Researcher: This site mixes exposed tyrosines and a methionine with polar side chains and open backbone, so a binder has to cover greasy surface while satisfying hydrogen bonds. The target is a YdhG-like domain-containing protein from Chryseobacterium.

Target sequence: MENTFKNIDDYILLFPINVQKRFIGLRKAIHSQVPNLEEYISYQMPAFKYKGKPLVYFAGYKKHIGFYPGAEGIKNFEKDFEERNYKFSKGAVQFPIDEDIPLDLVNKIVAFRITEIEQKKS

The starting design, an 84-residue minibinder: NNPDDLQEAEDISYILLDRAQSGFPAQQLIKNLVEFVERLKKMRLSQKTKDEYVAKVLEIGRGAFTKGEYAELVAKVKAVLAAN

Structure prediction before any mutation:
């Protein structure tokens, strides 16, 4: 099963139906922030680029979904993660696999990342 | 240092550390860490910066792996660094 999937559709199909639905929702939330995001697979996980620059990644695990919006995308939302009892570290937050993804929070984090990319000129 | 390559290296290093701390399967994590070193060689980063990220790869492995698994990681990283 090593590196046989080529796109996010194939990646999502590796998971149980309830997890697939959560990934589909997460993918839609990410796309809702701007048009024309580039999807790709990197390090065997879904990845997104905005204007050719890394935006966010996500992956599924046994007990959680990992969301990876970069270090600043985590730092600026730590209070929100603490209030929800999510485990997080630099560059990573874990959403329990058996709970709804906080799509409104994802929207805010992705919007923050887009702004961060647009404000960096050098 | 190319800022996009630097951002990728930072992002990936944090993802791999998170995997290590979350009980991700050791053999798959070894593959991920070795792949990261392979990519680091091709990134538009100074050698000093590349060396720093290789050190982070080894630190992740030291924290996550048994002695045998760590030895496997070290051997594979050395092979990648010795290749053209």
């Amino acid at each position: 099963m090593e590196n046989t999937f080529k796109n996010i559709d194939d990646y999502i199909l590796l998971f149980p139906i309830n997890v697939q639905k959560r990934f589909i929702g997460l993918r839609k939330a990410i796309h809702s922030q701007v048009p024309n995001l580039e999807e790709y697979i990197s390090y065997q996980m879904p990845a997104f680029k905005y204007k050719g620059k890394p935006l966010v990644y996500f992956a599924g695990y046994k007990k959680h979904i990992g969301f990876y919006p970069g270090a600043e995308g985590i730092k600026n939302f730590e209070k929100d993660f603490e209030e929800r009892n999510y485990k997080f570290s630099k560059g990573a937050v874990q959403f329990p696999i058996d709970e709804d993804i906080p799509l409104d929070l994802v929207n805010k984090i992705v919007a923050f990342r887009i702004t961060e990319i647009e404000q960096k000129k050098s | 240092n190319n800022p996009d390559d630097l951002q990728e290296a930072e992002d990936i290093s944090y993802i791999l550390l998170d995997r290590a701390q979350s009980g991700f399967p050791a053999q798959q994590l070894i593959k991920n860490l070795v792949e990261f070193v392979e990519r680091l060689k091709k990134m538009r980063l100074s050698q000093k910066t590349k060396d720093e990220y290789v050190a982070k790869v080894l630190e992740i492995g030291r924290g996550a792996f048994t002695k045998g698994e760590y030895a496997e990681l070290v051997a594979k990283v050395k092979a990648v660094l010795a290749a053209n």

Modeller: Every structure here is predicted, and every binding outcome is computed from those structures rather than measured. The binder's first helix lies across the target's strand residues M45, Y57 and Y68, while its second helix meets the target loop carrying Y43.

Researcher: What does I15Q do, in the binder's first helix?

Modeller: It is predicted to impair binding severely. Glutamine touches the target's M45, Y57 and Y68, just as isoleucine does, so the likely cost is burying an amide with no hydrogen-bond partner. The start remains the working design, the best so far, against which each variant is compared.

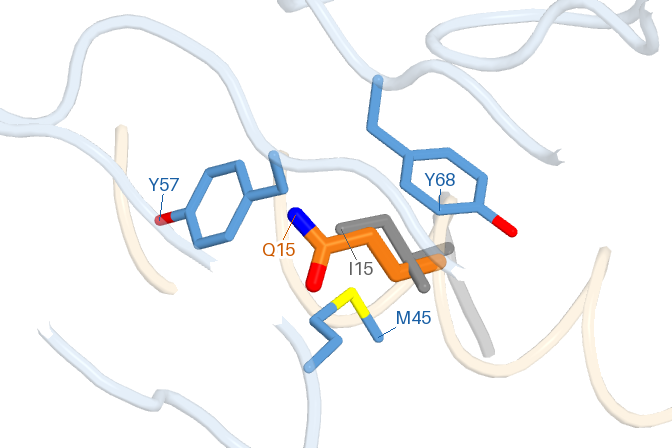
I15Q beside target M45, Y57 and Y68, with the old side chain gray, the new one orange and target residues blue. Only one of the repeated predictions is pictured each time, with dashes for its possible hydrogen bonds; a bond that most other predictions lack is treated as absent in the text.

Researcher: And I15F, at the same position?

Modeller: Predicted affinity increases, and F15 enters the working design. The ring keeps isoleucine's partners and also reaches target Y43, plausibly covering more of the hydrophobic patch. Among other shifts, binder D11 gains a hydrogen bond to the backbone of target A71, and binder S22 moves its hydrogen bond from target Q94 to H64.

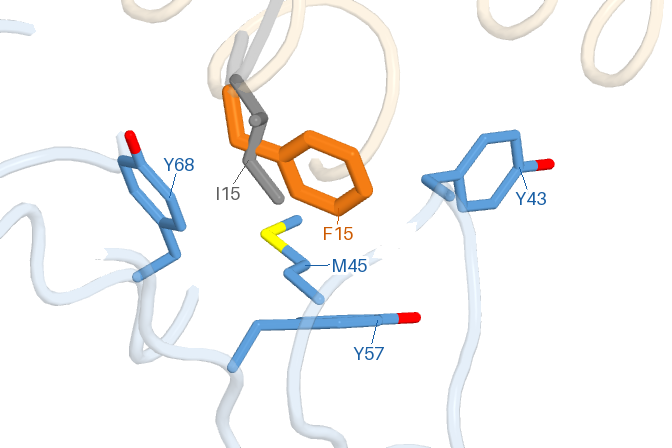
I15F with target Y43, M45, Y57 and Y68.

Researcher: What about D4Q/D11W/R19L, all along the first helix?

Modeller: The calculation strongly disfavors this variant. Q4 loses the salt bridge to target K53. W11 spreads over the target's P54, L55, Y57 and Y68 through G70, but gives up the bond to A71. L19 touches target M45, Y61 and Y68 without arginine's hydrogen bonds to Y61 and the Y43 backbone. The polar losses may outweigh the added packing, though no single mutation can be blamed.

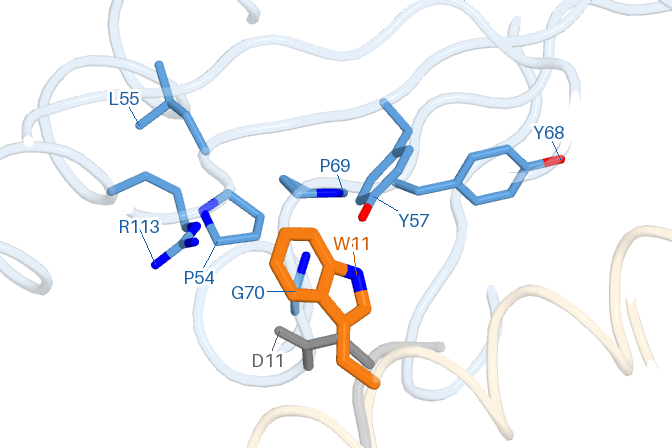
D11W with target residues including P54, Y57, Y68 and G70.

Researcher: How does Y14M fare, on the same helix?

Modeller: Computed binding goes down, so Y14 stays. Both side chains rest against target A71, K90 and G91, so the contacts alone don't explain it. Perhaps a flat, rigid ring suits that surface better than a flexible chain.

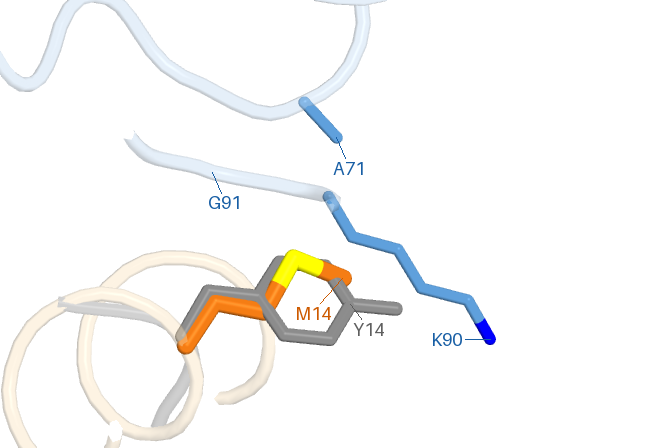
Y14M with target A71, K90 and G91.

Researcher: Back at binder position 15, what does F15L do?

Modeller: It is predicted to boost binding, and L15 is carried forward. Leucine lets go of target Y43 but holds M45, Y57 and Y68, while binder E35 gains a hydrogen bond to the Y43 backbone. Since leucine outranks both the larger phenylalanine and its own isomer isoleucine, shape seems to matter more than size.

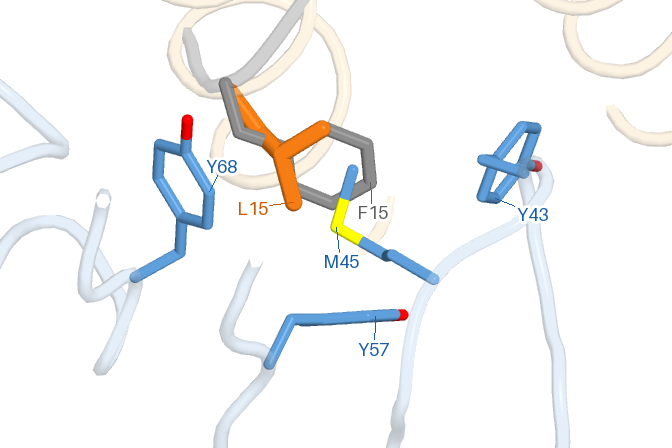
F15L with target Y43, M45, Y57 and Y68.

Researcher: And F24I, in the loop after the first helix?

Modeller: Predicted affinity is about the same, and the working design keeps F24. Either residue leans on target Y61, suggesting that this contact doesn't need a ring.

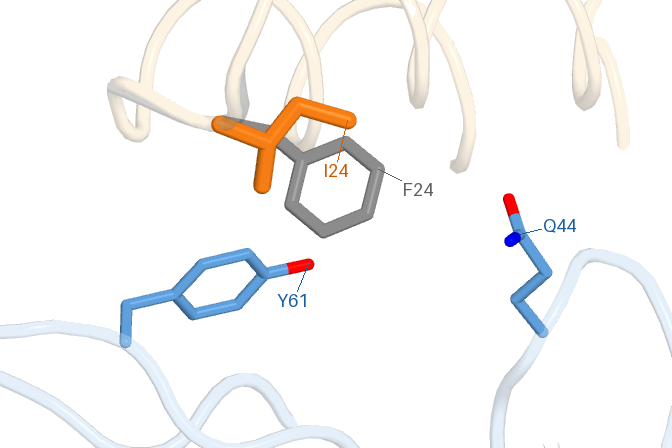
F24I with target Q44 and Y61.

Researcher: What happens with R19Q?

Modeller: Computed binding holds level, so R19 stays. Glutamine retains the hydrogen bond to the target's Y43 backbone and the contact with M45, but loses Y61. New contacts elsewhere, including binder L16 against target Y43, may compensate.

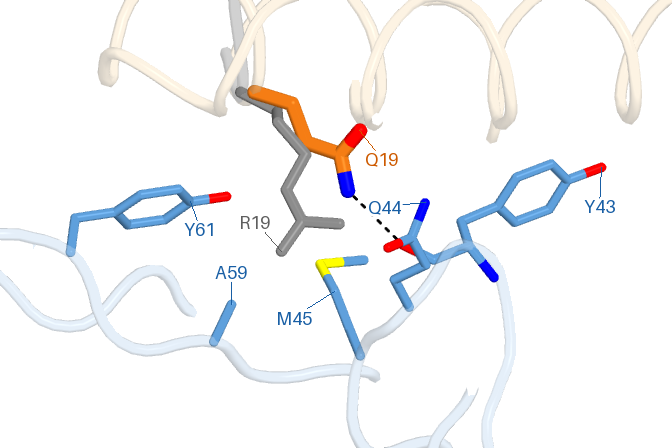
R19Q with target Y43, Q44, M45, A59 and Y61.

Researcher: What about E35W, in the second helix?

Modeller: The calculation has no real preference, and E35 remains. Tryptophan lies against target Y43 and Q44 but forfeits glutamate's hydrogen bond to the Y43 backbone, apparently an even trade.

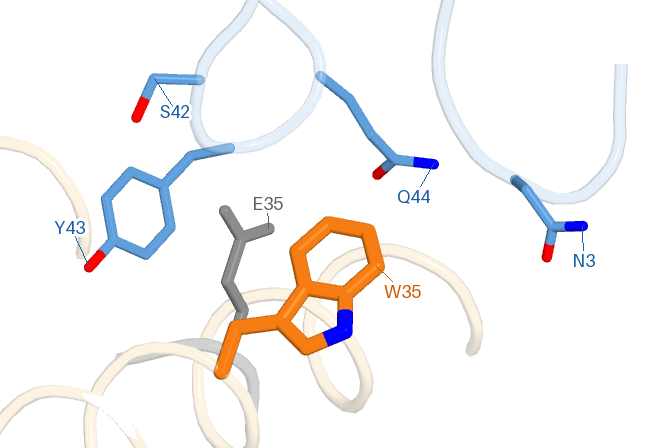
E35W with target N3, S42, Y43 and Q44.

Researcher: How does F24I/N32A/F65L do, combining two loop mutations with one in the second helix?

Modeller: It is favored by the calculation and becomes the working design. I24 only grazes target Y61. A32 still sits against target Y43, without asparagine's hydrogen bond to Q44, and binder position 65 has no lasting target contact before or after. Meanwhile binder L16 meets target Y43, binder R19 bonds to the target's Q44 backbone, and binder Q28 reaches target F5. The small alanine may let the helices settle around the Y43 loop. F24I alone is neutral, but neither of the other mutations is isolated, so the credit belongs to the set.

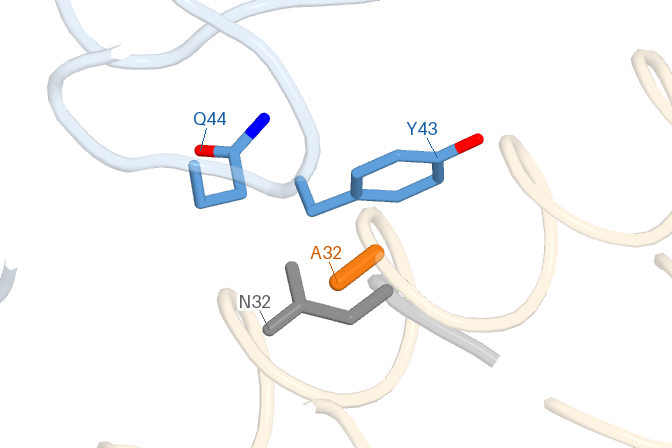
N32A with target Y43 and Q44.

Researcher: And R19H/Q28N/E35Q, across both helices?

Modeller: Predicted binding hardly moves, and the variant isn't adopted. H19 preserves the hydrogen bonds to target Y61 and the Y43 backbone, though not to Q44. N28 exchanges contact with target F5 for a hydrogen bond to T4, and Q35 keeps glutamate's bonds to target S42 and Y43. Most of the polar network survives, which probably accounts for the tie.

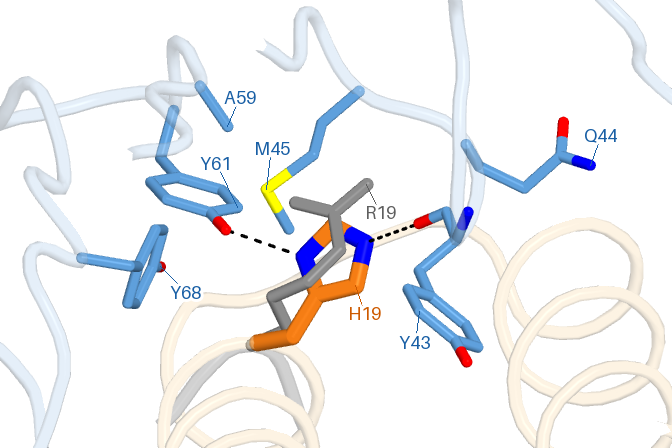
R19H with target residues including Y43, Q44, M45 and Y61.

Researcher: What does I12L/Y14W/R19W do in the first helix?

Modeller: Predicted affinity decreases sharply. L12 adds target Y57 to its contact with Y43, while W14 keeps target K90 and G91 but loses A71. W19 still bonds to target Y61, but no longer to the Y43 and Q44 backbone. Binder L16 and Q28 also lose their contacts. The bulky rings may keep the binder from seating properly, although the mutations' effects can't be separated.

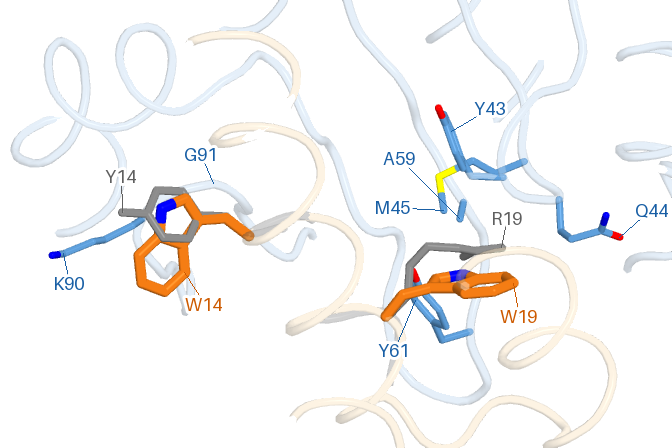
R19W and Y14W with target residues including Y43, Q44, Y61, K90 and G91.

Researcher: And I12W by itself?

Modeller: Computed binding is essentially unchanged, so I12 stays. Isoleucine touches target Y43, and tryptophan extends that to P54, Y57 and G70, while binder D4 loses its salt bridge to target K53. There seems to be room for a large residue, with no net reward for filling it.

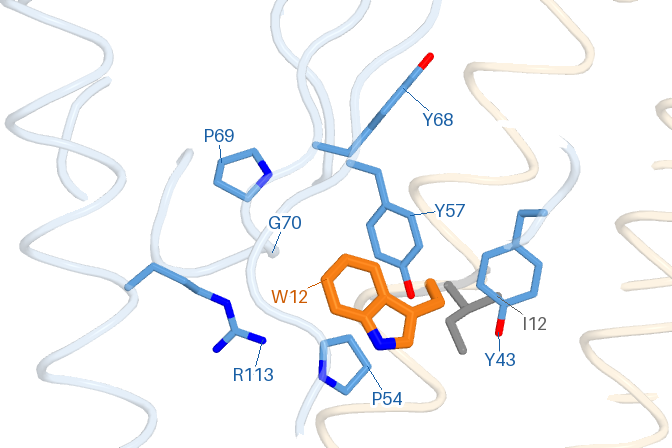
I12W with target residues including Y43, P54, Y57 and G70.

Researcher: What about E35Q alone?

Modeller: It is neither favored nor disfavored, and E35 is retained. The amide makes the same hydrogen bonds to target S42 and the Y43 backbone, so the negative charge appears dispensable.

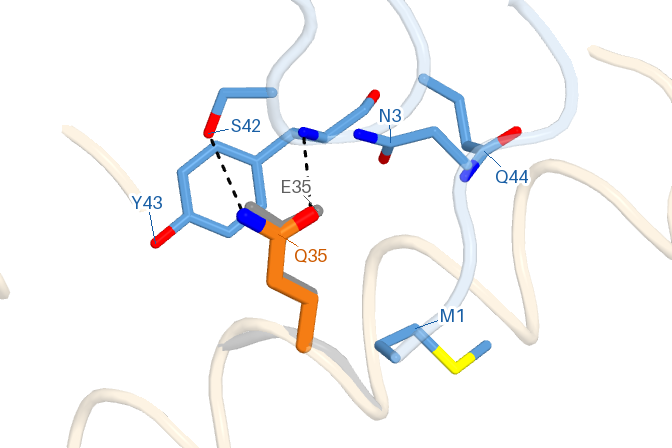
E35Q with target residues including M1, S42 and Y43.

Researcher: How does D4P fare, near the start of the first helix?

Modeller: Predicted affinity stays about where it is, and D4 is kept. Aspartate forms a salt bridge with target K53 and a hydrogen bond with S122, whereas proline makes no persistent contact. Those peripheral bonds probably add little, perhaps because water competes for them.

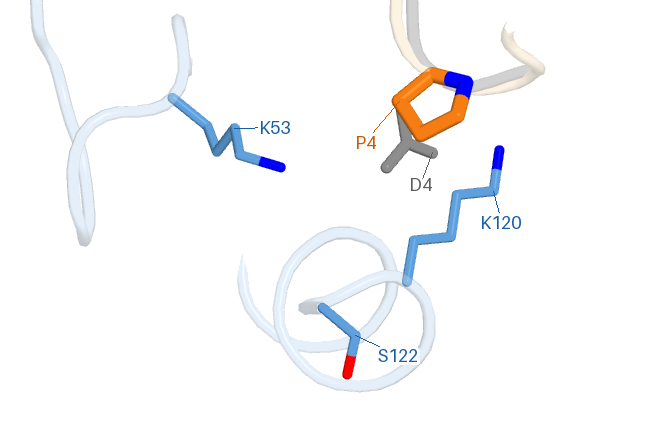
D4P with target K53, K120 and S122.

Researcher: And D4L?

Modeller: The calculation again finds little difference, leaving D4 in place. Leucine swaps those polar bonds for contact with target K120 and S122, consistent with a permissive position.

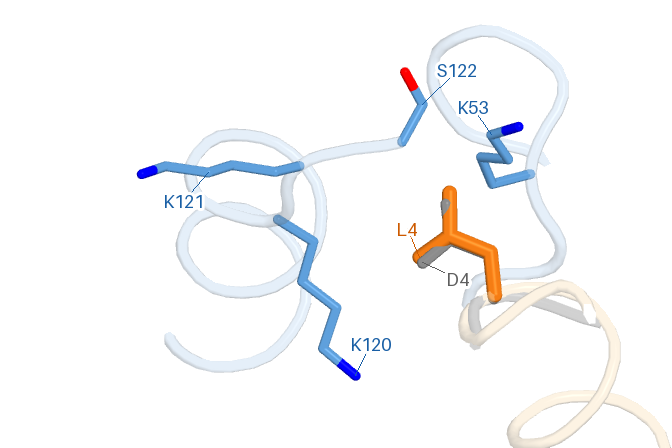
D4L with target K53, K120, K121 and S122.

Researcher: What does D18I do, further along that helix?

Modeller: It is predicted to diminish binding. Aspartate hydrogen-bonds to target Y68 and Q94 and touches A92, while isoleucine keeps only the A92 contact. Binder D11 and Y14 also lose hold of target A71, and new contacts with target S89 and K90 don't make up the difference. The target's hydroxyl and amide likely need a polar partner here.

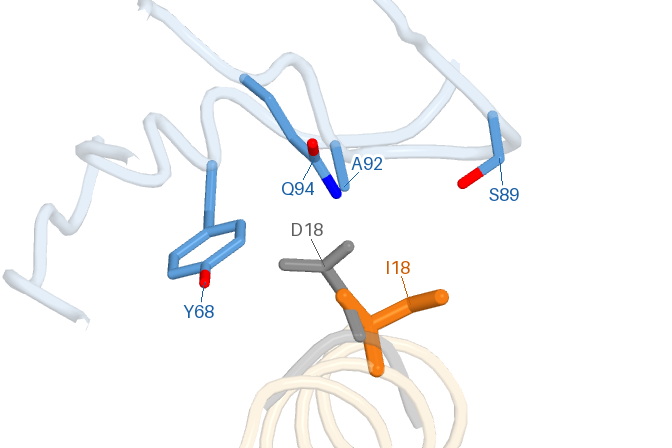
D18I with target Y68, S89, A92 and Q94.

Researcher: And D11F/R19Q/E35L?

Modeller: Computed binding goes down. F11 covers the same target surface as W11, likewise sacrificing the A71 backbone bond. Q19 loses the hydrogen bonds to target Q44 and Y61, and L35 those to target S42 and Y43. R19Q alone is neutral in an earlier working design, as is removing glutamate's bond with E35W. That points toward position 11 or the accumulated polar losses, without proving either.

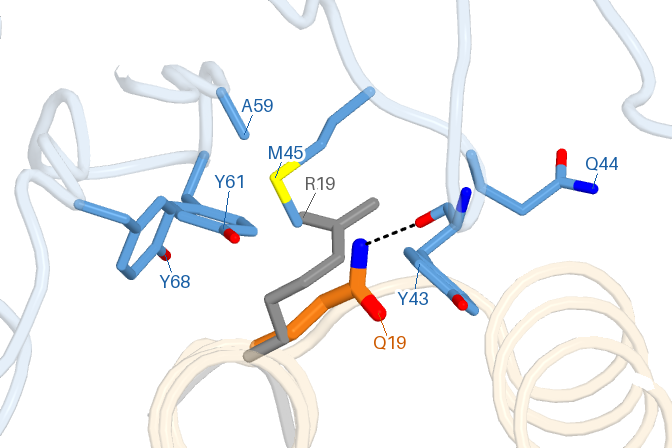
R19Q with target residues including Y43, Q44, M45 and Y61.

Researcher: Which design ranks highest overall?

Modeller: The one carrying I15L/F24I/N32A/F65L relative to the start. Its predicted binding is far better, and its interface is modelled with confidence.

Its sequence: NNPDDLQEAEDISYLLLDRAQSGIPAQQLIKALVEFVERLKKMRLSQKTKDEYVAKVLEIGRGALTKGEYAELVAKVKAVLAAN

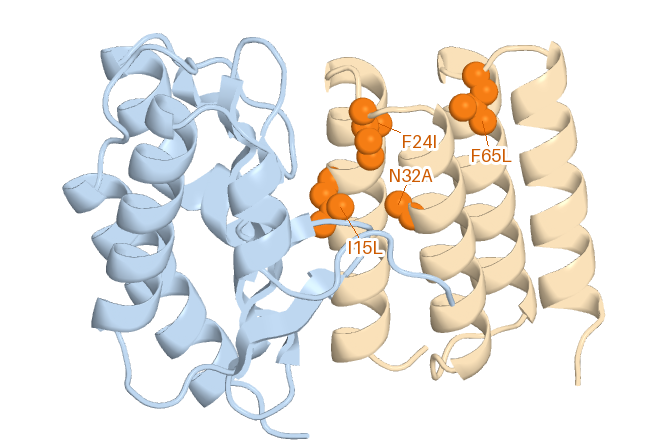
The final complex, with the target pale blue, the binder pale orange and side chains that differ from the start as orange spheres.

Researcher: So what does this target want from a binder?

Modeller: The predictions favor a hydrophobic center ringed by hydrogen bonds. At binder position 15, against target M45, Y57 and Y68, leucine does best, followed by phenylalanine and then isoleucine. Tyrosine is preferred to methionine at 14, beside target K90 and G91, and aspartate to isoleucine at 18, facing target Y68 and Q94. Binder A32, next to target Y43, is favored together with I24 and L65.

At binder position 19, arginine, glutamine and histidine all reach the target's Y43 backbone and appear acceptable. Positions 4, 12 and 35 tolerate quite different side chains. The calculation argues against a polar residue at 15 or a hydrophobic one at 18. Less certainly, since the evidence comes from combined mutations, it also disfavors aromatics in place of binder D11 and leucine or tryptophan at 19, all of which give up hydrogen bonds to the target's backbone.